# Mutations in an antibody Fv modelled against HPr

The starting design is an antibody Fv that sits across a mostly helical face of the bacterial phosphocarrier protein HPr. Every structure and outcome described here is a computed prediction, and none rests on a binding measurement.

Target sequence: MYEKTTKIINPTGLHARPASDFVKAAGKYKSEITVSNLESGVSCSAKSIIMILTLGLANGNRVKISAEGEDERKAVEGLVALIDSGIGE

Starting design: VH: EVQLVQSGAEVKKPGASVKVSCKASGYLSTDEEIHWVRQAPGQGLEWIGGILLFGGLPFYRRKFQGRVTMTADTSTSTVYMELSSLRSEDTAVYYCAREDIKGGFQLDYWGQGTLVTVSS VL: DVQVTQSPSSLSASVGDRVTITCRSSQSLSGLPFLDPVSWYLHKPGKAPQLLIYEASNRASGVPDRFSGSGSGTDFTLTISSLQPEDFATYYCQQHYLSIETFGQGTKVEIK

Computed backbone of the complex, before any changes:
Amino acid sequence: MYEKTTKIINPTGLHARPASDFVKAAGKYKSEITVSNLESGVSCSAKSIIMILTLGLANGNRVKISAEGEDERKAVEGLVALIDSGIGE
Amino acid sequence: EVQLVQSGAEVKKPGASVKVSCKASGYLSTDEEIHWVRQAPGQGLEWIGGILLFGGLPFYRRKFQGRVTMTADTSTSTVYMELSSLRSEDTAVYYCAREDIKGGFQLDYWGQGTLVTVSS
Amino acid sequence: DVQVTQSPSSLSASVGDRVTITCRSSQSLSGLPFLDPVSWYLHKPGKAPQLLIYEASNRASGVPDRFSGSGSGTDFTLTISSLQPEDFATYYCQQHYLSIETFGQGTKVEIK
């Protein structure tokens, strides 16, 4: 298992547009990937748009990306980089 | 397998609005998106935006922000795109296309297209 | 905004020719390792666009194996190994990046 923490920088949080893009990217990795909202303590699969939107990741929230599988390091590094980019915002 | 069937051609005057429908055969899953792409005469393809079916959550290219509205009616498996304040440069064939979020970054099923003509 | 440029804008070729079309984005994808968010489409007048390649190199269902895609980062290529009569069309790349979808300007493949 491999994991890293980062912070949501999107002004309105990880809302529909960036959330959809994040879930699409997560789906390209073979690992099981968990997203944890460190402010609420709630976690979900990175590969479910419904669960990600329900997680309620707001601007400034700390988020942990955890992965287990053959590409776990690539998955975490790629998704953290995507979050840090602001996903087009 | 999904078939997307769009509403018929429209002729509009500048300043009017047009609402194009896109009806899917069968069931549309809430983890799918419907995107809208247009092609003006002699031009390439231009992405307008899309809508995530879960929650009916649209997203628009900045160029169209404020003039376009996308909505979904999941009970009828139909998505709508309304473009307001029409100008002659909005004359184009408008396509809807499906993206399955689990399938990654691809528009795999396309509607037949709807010609919208804006003329004074 | 990301700009996507295809090369060439048009080409003339004969049946049986090998055709190569390139797609370049104005921004590097280096901050997003392990992602190749590029698709290729075939478009004929009066028809809907047809997906050929997704995720840079994966052939869509029903697409002949003469079509192949490659590339990474900012540079992507569509190759048609042996051009057939039905392949005379306009080809578009599409970049799916940072919540924005951008089409290249198109490459028209014409009969010589």
């Amino acid at each position: 298992m491999y994991e890293k923490t980062t912070k949501i920088i999107n002004p309105t949080g990880l809302h529909a547009r960036p959330a959809s893009d994040f879930v699409k990217a997560a789906g390209k990795y073979k690992s099981e990937i968990t997203v944890s909202n460190l402010e609420s303590g709630v976690s979900c699969s990175a590969k479910s748009i419904i669960m990600i939107l329900t997680l309620g990741l707001a601007n400034g929230n700390r988020v942990k990306i955890s992965a287990e599988g053959e590409d776990e390091r690539k998955a975490v590094e790629g998704l953290v980089a995507l979050i840090d980019s602001g996903i087009g915002e | 397998e999904v078939q997307l069937v769009q509403s018929g051609a429209e002729v509009k005057k500048p300043g009017a609005s047009v609402k194009v429908s896109c009806k899917a055969s069968g069931y549309l899953s809430t983890d799918e998106e419907i995107h809208w792409v247009r092609q003006a005469p002699g031009q390439g393809l231009e992405w307008i935006g899309g809508i995530l079916l879960f929650g009916g959550l649209p997203f628009y290219r900045r160029k169209f922000q404020g003039r376009v509205t996308m909505t979904a009616d999941t009970s009828t498996s139909t998505v709508y795109m309304e473009l307001s304040s029409l100008r002659s440069e909005d004359t184009a064939v408008y396509y809807c296309a499906r993206e399955d979020i689990k399938g990654g970054f691809q528009l795999d099923y396309w509607g037949q297209g709807t010609l919208v003509t804006v003329s004074s | 905004d990301v700009q996507v440029t295809q090369s060439p804008s048009s080409l003339s070729a004969s049946v049986g020719d090998r055709v190569t079309i390139t797609c370049r984005s104005s921004q590097s994808l280096s901050g997003l390792p392990f992602l190749d968010p590029v698709s290729w489409y075939l478009h004929k007048p009066g028809k809907a666009p047809q997906l050929l390649i997704y995720e840079a190199s994966n052939r869509a269902s029903g697409v002949p194996d003469r079509f192949s895609g490659s590339g990474s980062g900012t540079d992507f290529t569509l190759t048609i190994s042996s051009l057939q009569p039905e392949d005379f069309a306009t080809y578009y790349c599409q970049q799916h990046y940072l919540s924005i979808e951008t089409f290249g300007q198109g490459t028209k493949v014409e009969i010589k």

Numbering is sequential along each chain. Antibody residues are marked heavy or light, and the others belong to HPr.

Heavy Glu33 and heavy Glu99 form salt bridges with HPr Lys24, while heavy Leu52, heavy Phe54 and heavy Ile101 cover a hydrophobic patch at HPr Ile49, Ile50 and Leu53. Light residues 32 to 35, in CDR-L1, lie against HPr Ala25, Lys28, Tyr29 and the helix bearing Gly78 and Leu82. CDR-L3 meets HPr Arg17, Asp21 and the loop at Ile87. Each design is compared with the parent, meaning the best design so far.

(1) Heavy Leu57Ala, in CDR-H2, comes out about level with the parent in the prediction. The leucine rests on HPr Ala16, which the shorter alanine only grazes. Heavy Leu52 now reaches Ala16, however, and may make up for the lost packing. The parent is retained.

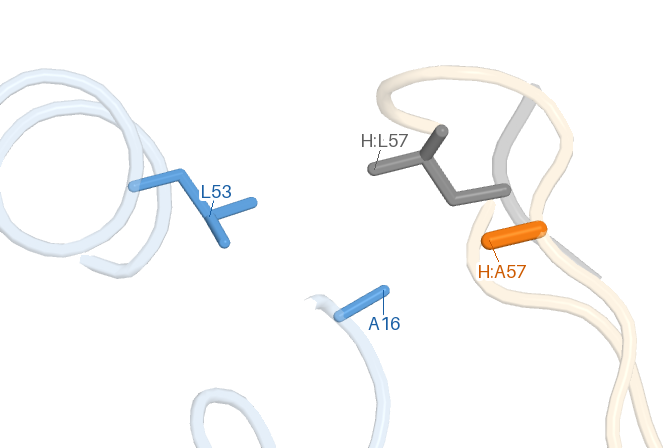
Heavy Leu57Ala, with the old side chain in gray, the new one in orange and HPr Ala16 and Leu53 in blue. Only one of the repeated predictions is pictured each time, with dashes for its possible hydrogen bonds; only those that persist from model to model count as bonds in the text.

(2) Light Ser99Ala, in CDR-L3, performs much like the parent in silico and is not adopted. The serine hydrogen-bonds to the backbone of HPr Arg17 and Ile87, and through its own backbone to Asp21. Alanine lacks the hydroxyl and loses the Ile87 bond, but it still lies against Arg17, and its backbone bonds to both Arg17 and Asp21. The hydroxyl thus appears dispensable while the main chain stays engaged.

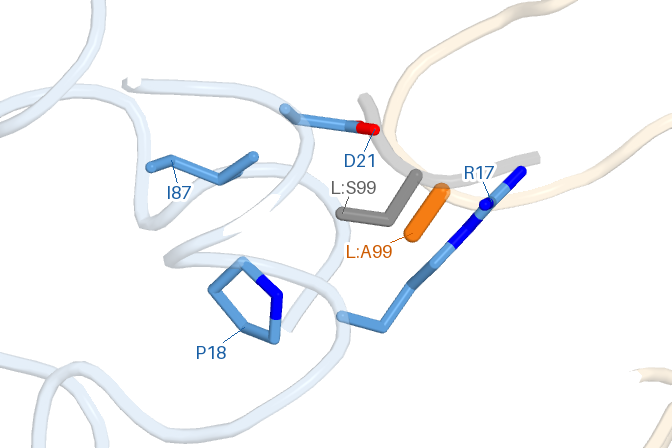
Light Ser99Ala beside HPr Arg17, Pro18, Asp21 and Ile87.

(3) With heavy Leu52Ser and light Leu35Gln together, the design comes out far behind in the prediction. In the parent, heavy Leu52 contacts HPr Ile49, and light Leu35 contacts Ala25 and Lys28. The variant cannot be placed reliably on HPr, so its contacts are unknown. Making two separate hydrophobic contacts polar plausibly removes too much packing, though the share of each mutation cannot be told. Both are discarded.

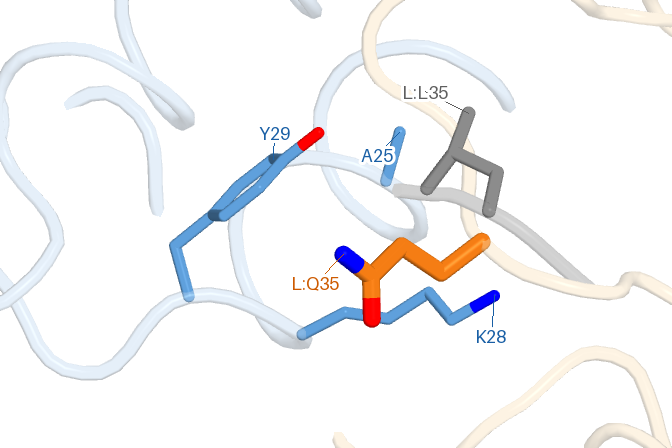
Light Leu35Gln near HPr Ala25, Lys28 and Tyr29, with the variant superimposed on the earlier design's pose.

(4) Light Leu32Ile, in CDR-L1, outperforms the parent in silico. Leucine touches HPr Ala81 and Leu82, and isoleucine keeps both while adding Gly78, one helical turn away. Glycine leaves a shallow spot on a helix surface, which a side chain branching closer to its backbone may fit better. This design becomes the parent.

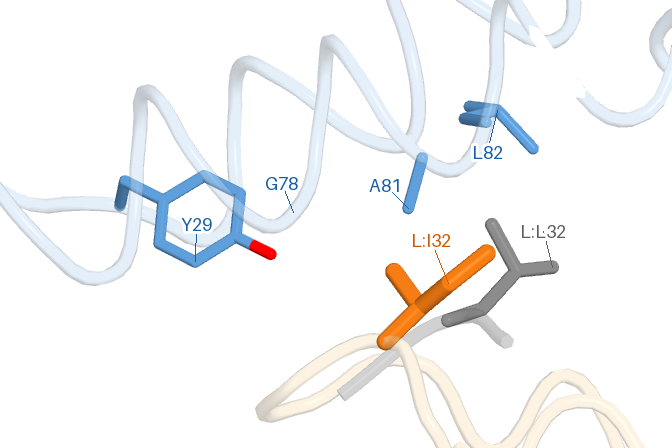
Light Leu32Ile with HPr Tyr29, Gly78, Ala81 and Leu82.

(5) Combining light Pro33Leu with light Glu101Asp puts the design ahead in the prediction. In the parent, light Pro33 makes a backbone hydrogen bond to HPr Tyr29, whereas the leucine packs against Leu82. In CDR-L3, light Glu101 has no stable partner on the target, but the shorter aspartate forms a salt bridge with HPr Arg17. Light Leu35 also moves from Ala25 to Lys28, and heavy Phe105 loses contact with Asp21. The new hydrophobic contact, the new charge pair or both could account for the gain, and both mutations are carried forward.

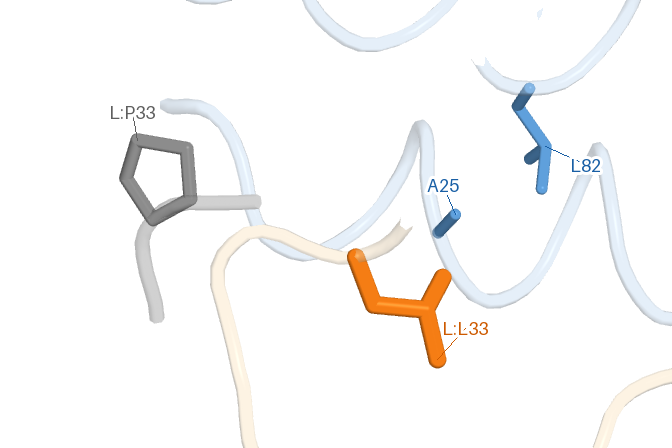
Light Pro33Leu near HPr Ala25 and Leu82, with the old binder superimposed on the new pose.

(6) A design carrying heavy Leu57Tyr and heavy Gly104Phe underperforms in silico. The tyrosine contacts HPr Ala16, as the leucine does. In CDR-H3, the glycine only brushes HPr Lys24 and Lys28, while phenylalanine presses against both and against Ala25. Further contacts appear between light Ile32 and Ala81, light Leu33 and Tyr29, and light His96 and Asp21. These gains do not explain the result. Losing a flexible glycine might strain the loop, but neither mutation is tested alone, and neither is kept.

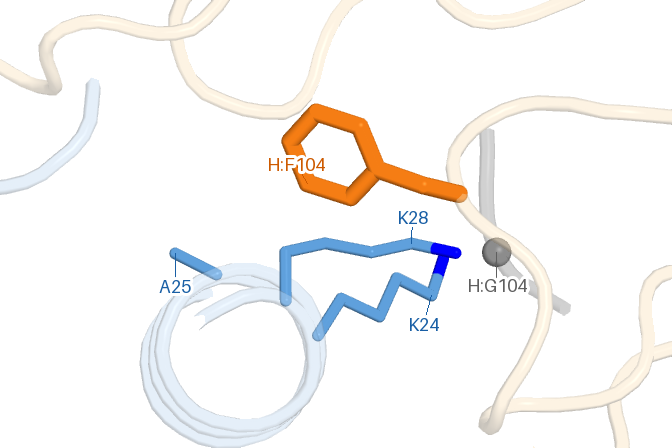
Heavy Gly104Phe with HPr Lys24, Ala25 and Lys28.

(7) Light Leu35Glu comes out behind the parent in the prediction. The leucine lies against HPr Lys28, and although glutamate could in principle pair with that lysine, it makes no lasting target contact. Light His96 gains hydrogen bonds to HPr Arg17 and Asp21 without rescuing the design. The site seems to favor nonpolar packing along the lysine's carbon chain over an opposite charge, and leucine stays.

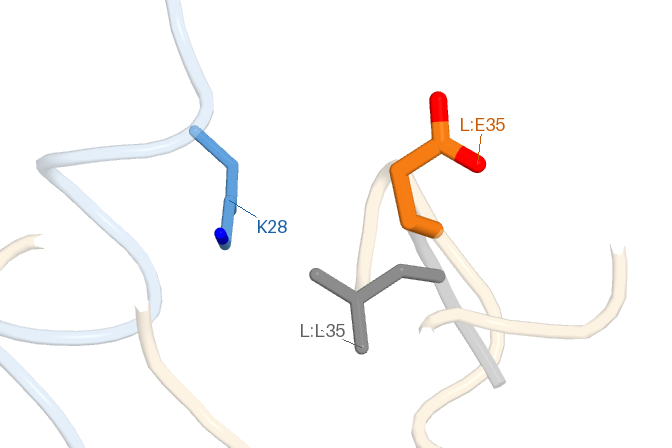
Light Leu35Glu beside HPr Lys28.

(8) Light Phe34Gly, also in CDR-L1, underperforms the parent in silico. The ring rests on HPr Lys28 and Tyr29, and glycine keeps neither contact. The hydrogen bond from light Ser99 to the HPr Ile87 backbone disappears as well. Lost packing surface and a more mobile loop are likely causes, and the mutation is dropped.

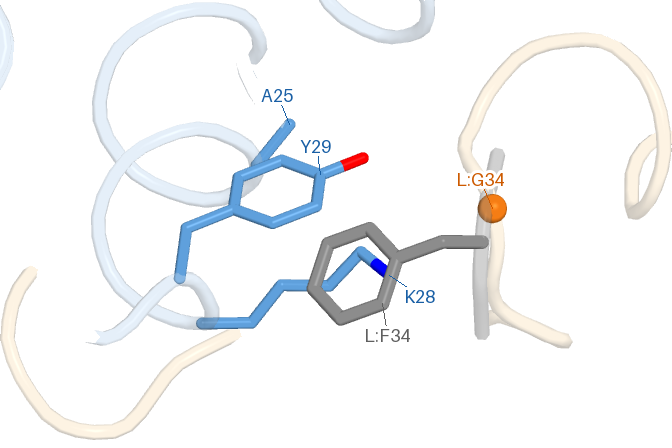
Light Phe34Gly with HPr Ala25, Lys28 and Tyr29.

(9) The prediction places light Ser99Asp behind the parent. In the parent, the serine hydrogen-bonds to HPr Asp21 through both backbone and side chain, and also to the backbone of Ile87. Aspartate holds none of these contacts. Since alanine is tolerated here in an earlier parent, the missing hydroxyl probably matters less than repulsion between the new carboxylate and HPr Asp21. Serine is retained.

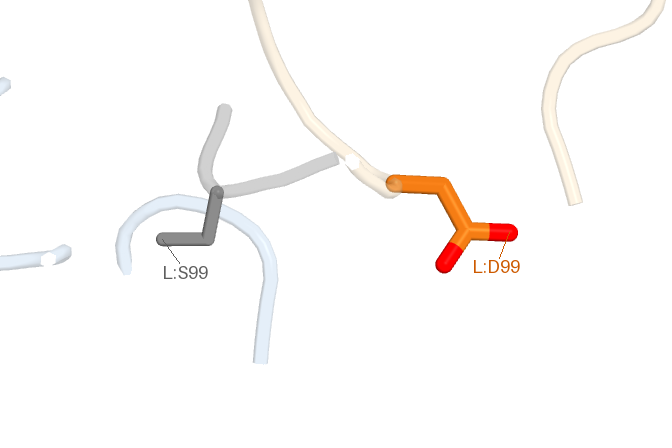
Light Ser99Asp, with the old binder superimposed on the new pose and no HPr residue near enough to be drawn.

(10) Light Ser99His underperforms in silico. Histidine gives up the serine's hydrogen bonds to HPr Asp21 and Ile87 and leans on Gly88 instead, while heavy Gly103 gains a backbone hydrogen bond to Lys28. The ring may be too bulky to let the loop approach Asp21. Taken together, the variants at this position point to a small, uncharged side chain, and the parent is unchanged.

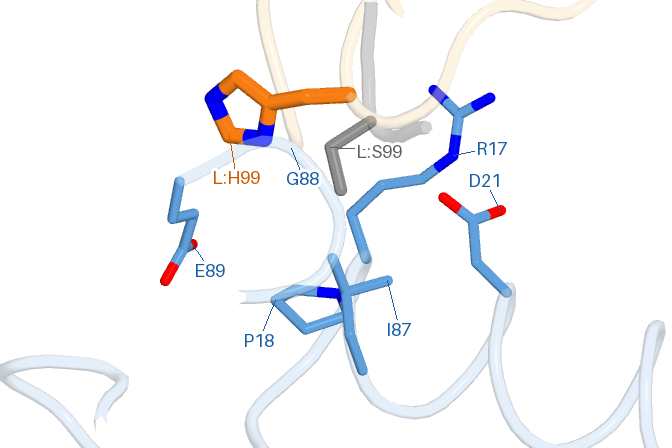
Light Ser99His among HPr residues including Arg17, Asp21, Ile87 and Gly88.

(11) With heavy Phe105Ile, in CDR-H3, the design falls behind in the prediction. Phenylalanine packs against HPr Lys24, but isoleucine makes no consistent target contact, and heavy Ile101 also loses Ile49. The shorter, branched side chain probably lacks the ring's reach and may alter how the loop sits. The mutation is not carried forward.

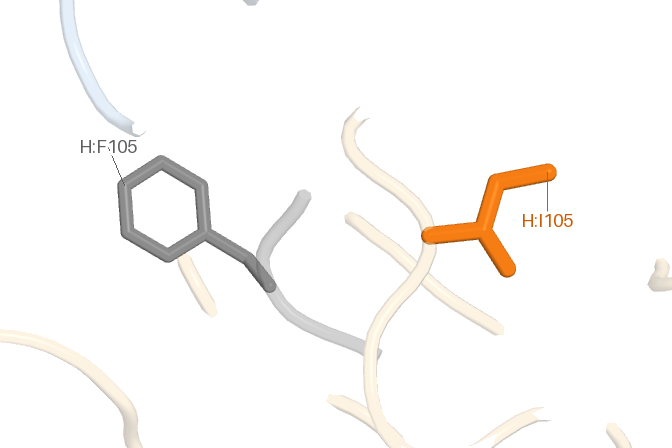
Heavy Phe105Ile, with the old binder overlaid on the new pose and no HPr residue close enough to show.

(12) Heavy Phe105Tyr paired with light Ile32Val underperforms the parent in silico. Tyrosine preserves the packing against HPr Lys24 and adds a hydrogen bond to Asp21. Light Ile32 touches HPr Leu82 and Ser85 in the parent, while the smaller valine reaches only Leu82. The cost could lie in that reduced packing, in partly burying a hydroxyl, or in both. Neither mutation is adopted.

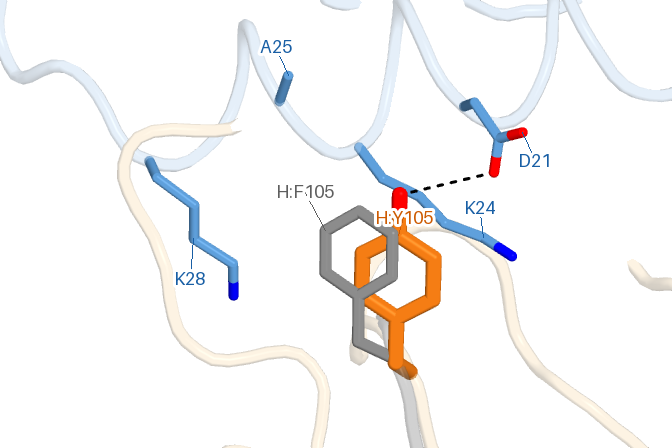
Heavy Phe105Tyr with HPr Asp21, Lys24, Ala25 and Lys28.

(13) Heavy Glu99Trp, in CDR-H3, comes out behind in the prediction. Glutamate both packs against HPr Lys24 and forms a salt bridge with it, whereas tryptophan supplies only the packing. This suggests that a large aromatic surface cannot replace the charge pair at this lysine. Glutamate stays.

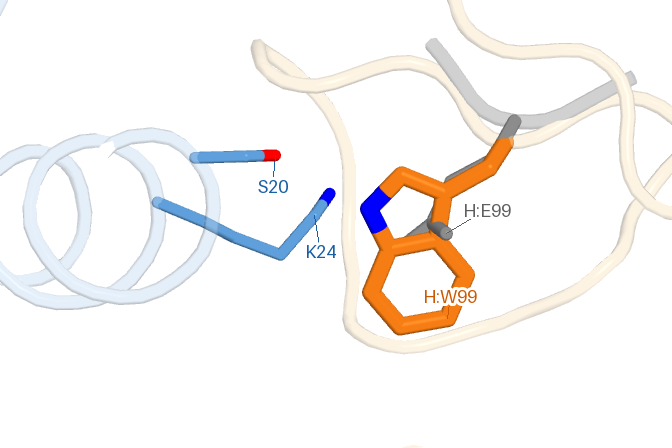
Heavy Glu99Trp beside HPr Ser20 and Lys24.

(14) Heavy Ile101Leu, in the same loop, is roughly on a par with the parent in silico. Both side chains contact HPr Lys24 and Ile49, and leucine exchanges Val23 for Ser20. The position appears to accept either branching pattern in a hydrophobic residue of this size. The parent keeps its isoleucine.

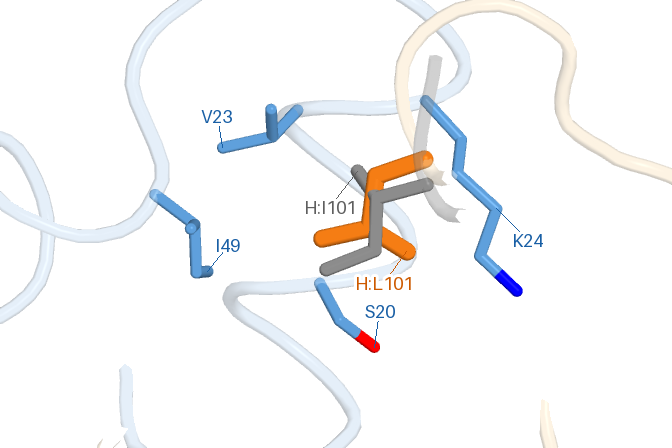
Heavy Ile101Leu with HPr Ser20, Val23, Lys24 and Ile49.

(15) Light Leu33Ile, in CDR-L1, outperforms the parent in silico. Leucine contacts HPr Leu82, while isoleucine settles against Gly78 and recovers the backbone hydrogen bond to Tyr29 seen earlier with proline. Nearby, light Leu35 gains contacts with HPr Ala25 and Tyr29. Isoleucine may seat the loop so that hydrophobic packing and the backbone bond can coexist. The mutation is kept.

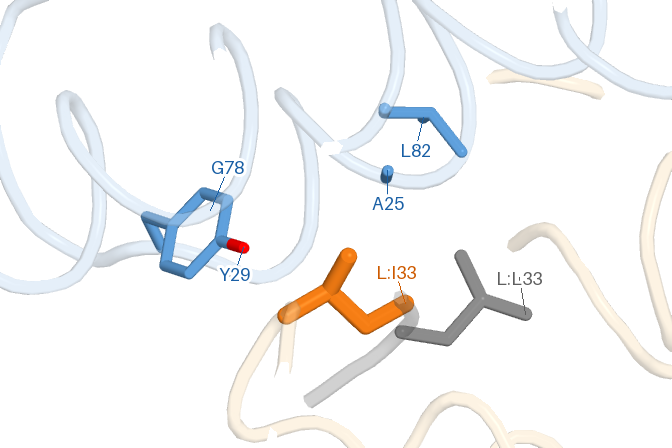
Light Leu33Ile with HPr Ala25, Tyr29, Gly78 and Leu82.

Design 15 is the best overall and comes out far ahead of the starting design in the prediction, with a confidently modelled interface. It differs from the start by light Leu32Ile, light Pro33Ile and light Glu101Asp.

Final design: VH: EVQLVQSGAEVKKPGASVKVSCKASGYLSTDEEIHWVRQAPGQGLEWIGGILLFGGLPFYRRKFQGRVTMTADTSTSTVYMELSSLRSEDTAVYYCAREDIKGGFQLDYWGQGTLVTVSS VL: DVQVTQSPSSLSASVGDRVTITCRSSQSLSGIIFLDPVSWYLHKPGKAPQLLIYEASNRASGVPDRFSGSGSGTDFTLTISSLQPEDFATYYCQQHYLSIDTFGQGTKVEIK

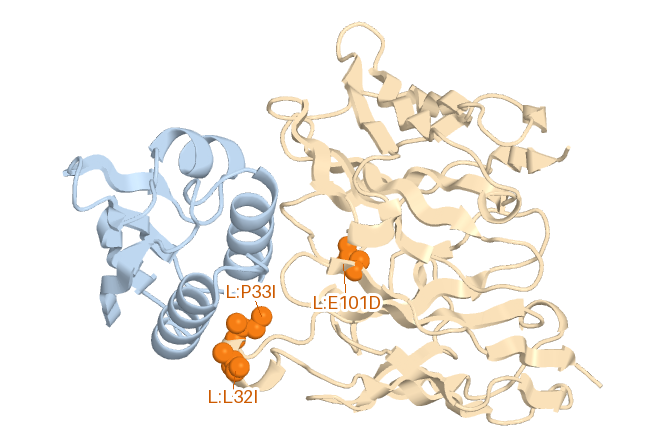
The final complex, with HPr in pale blue, the Fv in pale orange and the side chains that differ from the start as orange spheres.

Against this face of HPr, the predictions favor acidic partners for Lys24 and Arg17, flanked by hydrophobic packing. In the final model, heavy Glu99 pairs with Lys24, light Asp101 with Arg17, and heavy Glu33 with both. Phenylalanine is preferred to isoleucine at heavy 105, and either isoleucine or leucine serves at heavy 101. Heavy Leu52 and heavy Phe54 cover the patch around HPr Ile49, though neither is tested alone, while heavy 57 tolerates trimming to alanine.

On the light chain, the predictions favor a hydrophobic CDR-L1, with isoleucine at light 32 and 33, phenylalanine at light 34 and leucine at light 35, although light Ile32 has no steady contact in the final model. Light 99 is best kept small and uncharged, with its backbone bonded to HPr Asp21. The predictions argue against acid or bulk at that position, against removing the charge at heavy 99, and against exchanging hydrophobic contacts in CDR-L1 for glycine or polar side chains. Added contacts alone do not ensure a better predicted binder, and the mutations carried forward all preserve charge or hydrophobic character while adjusting shape.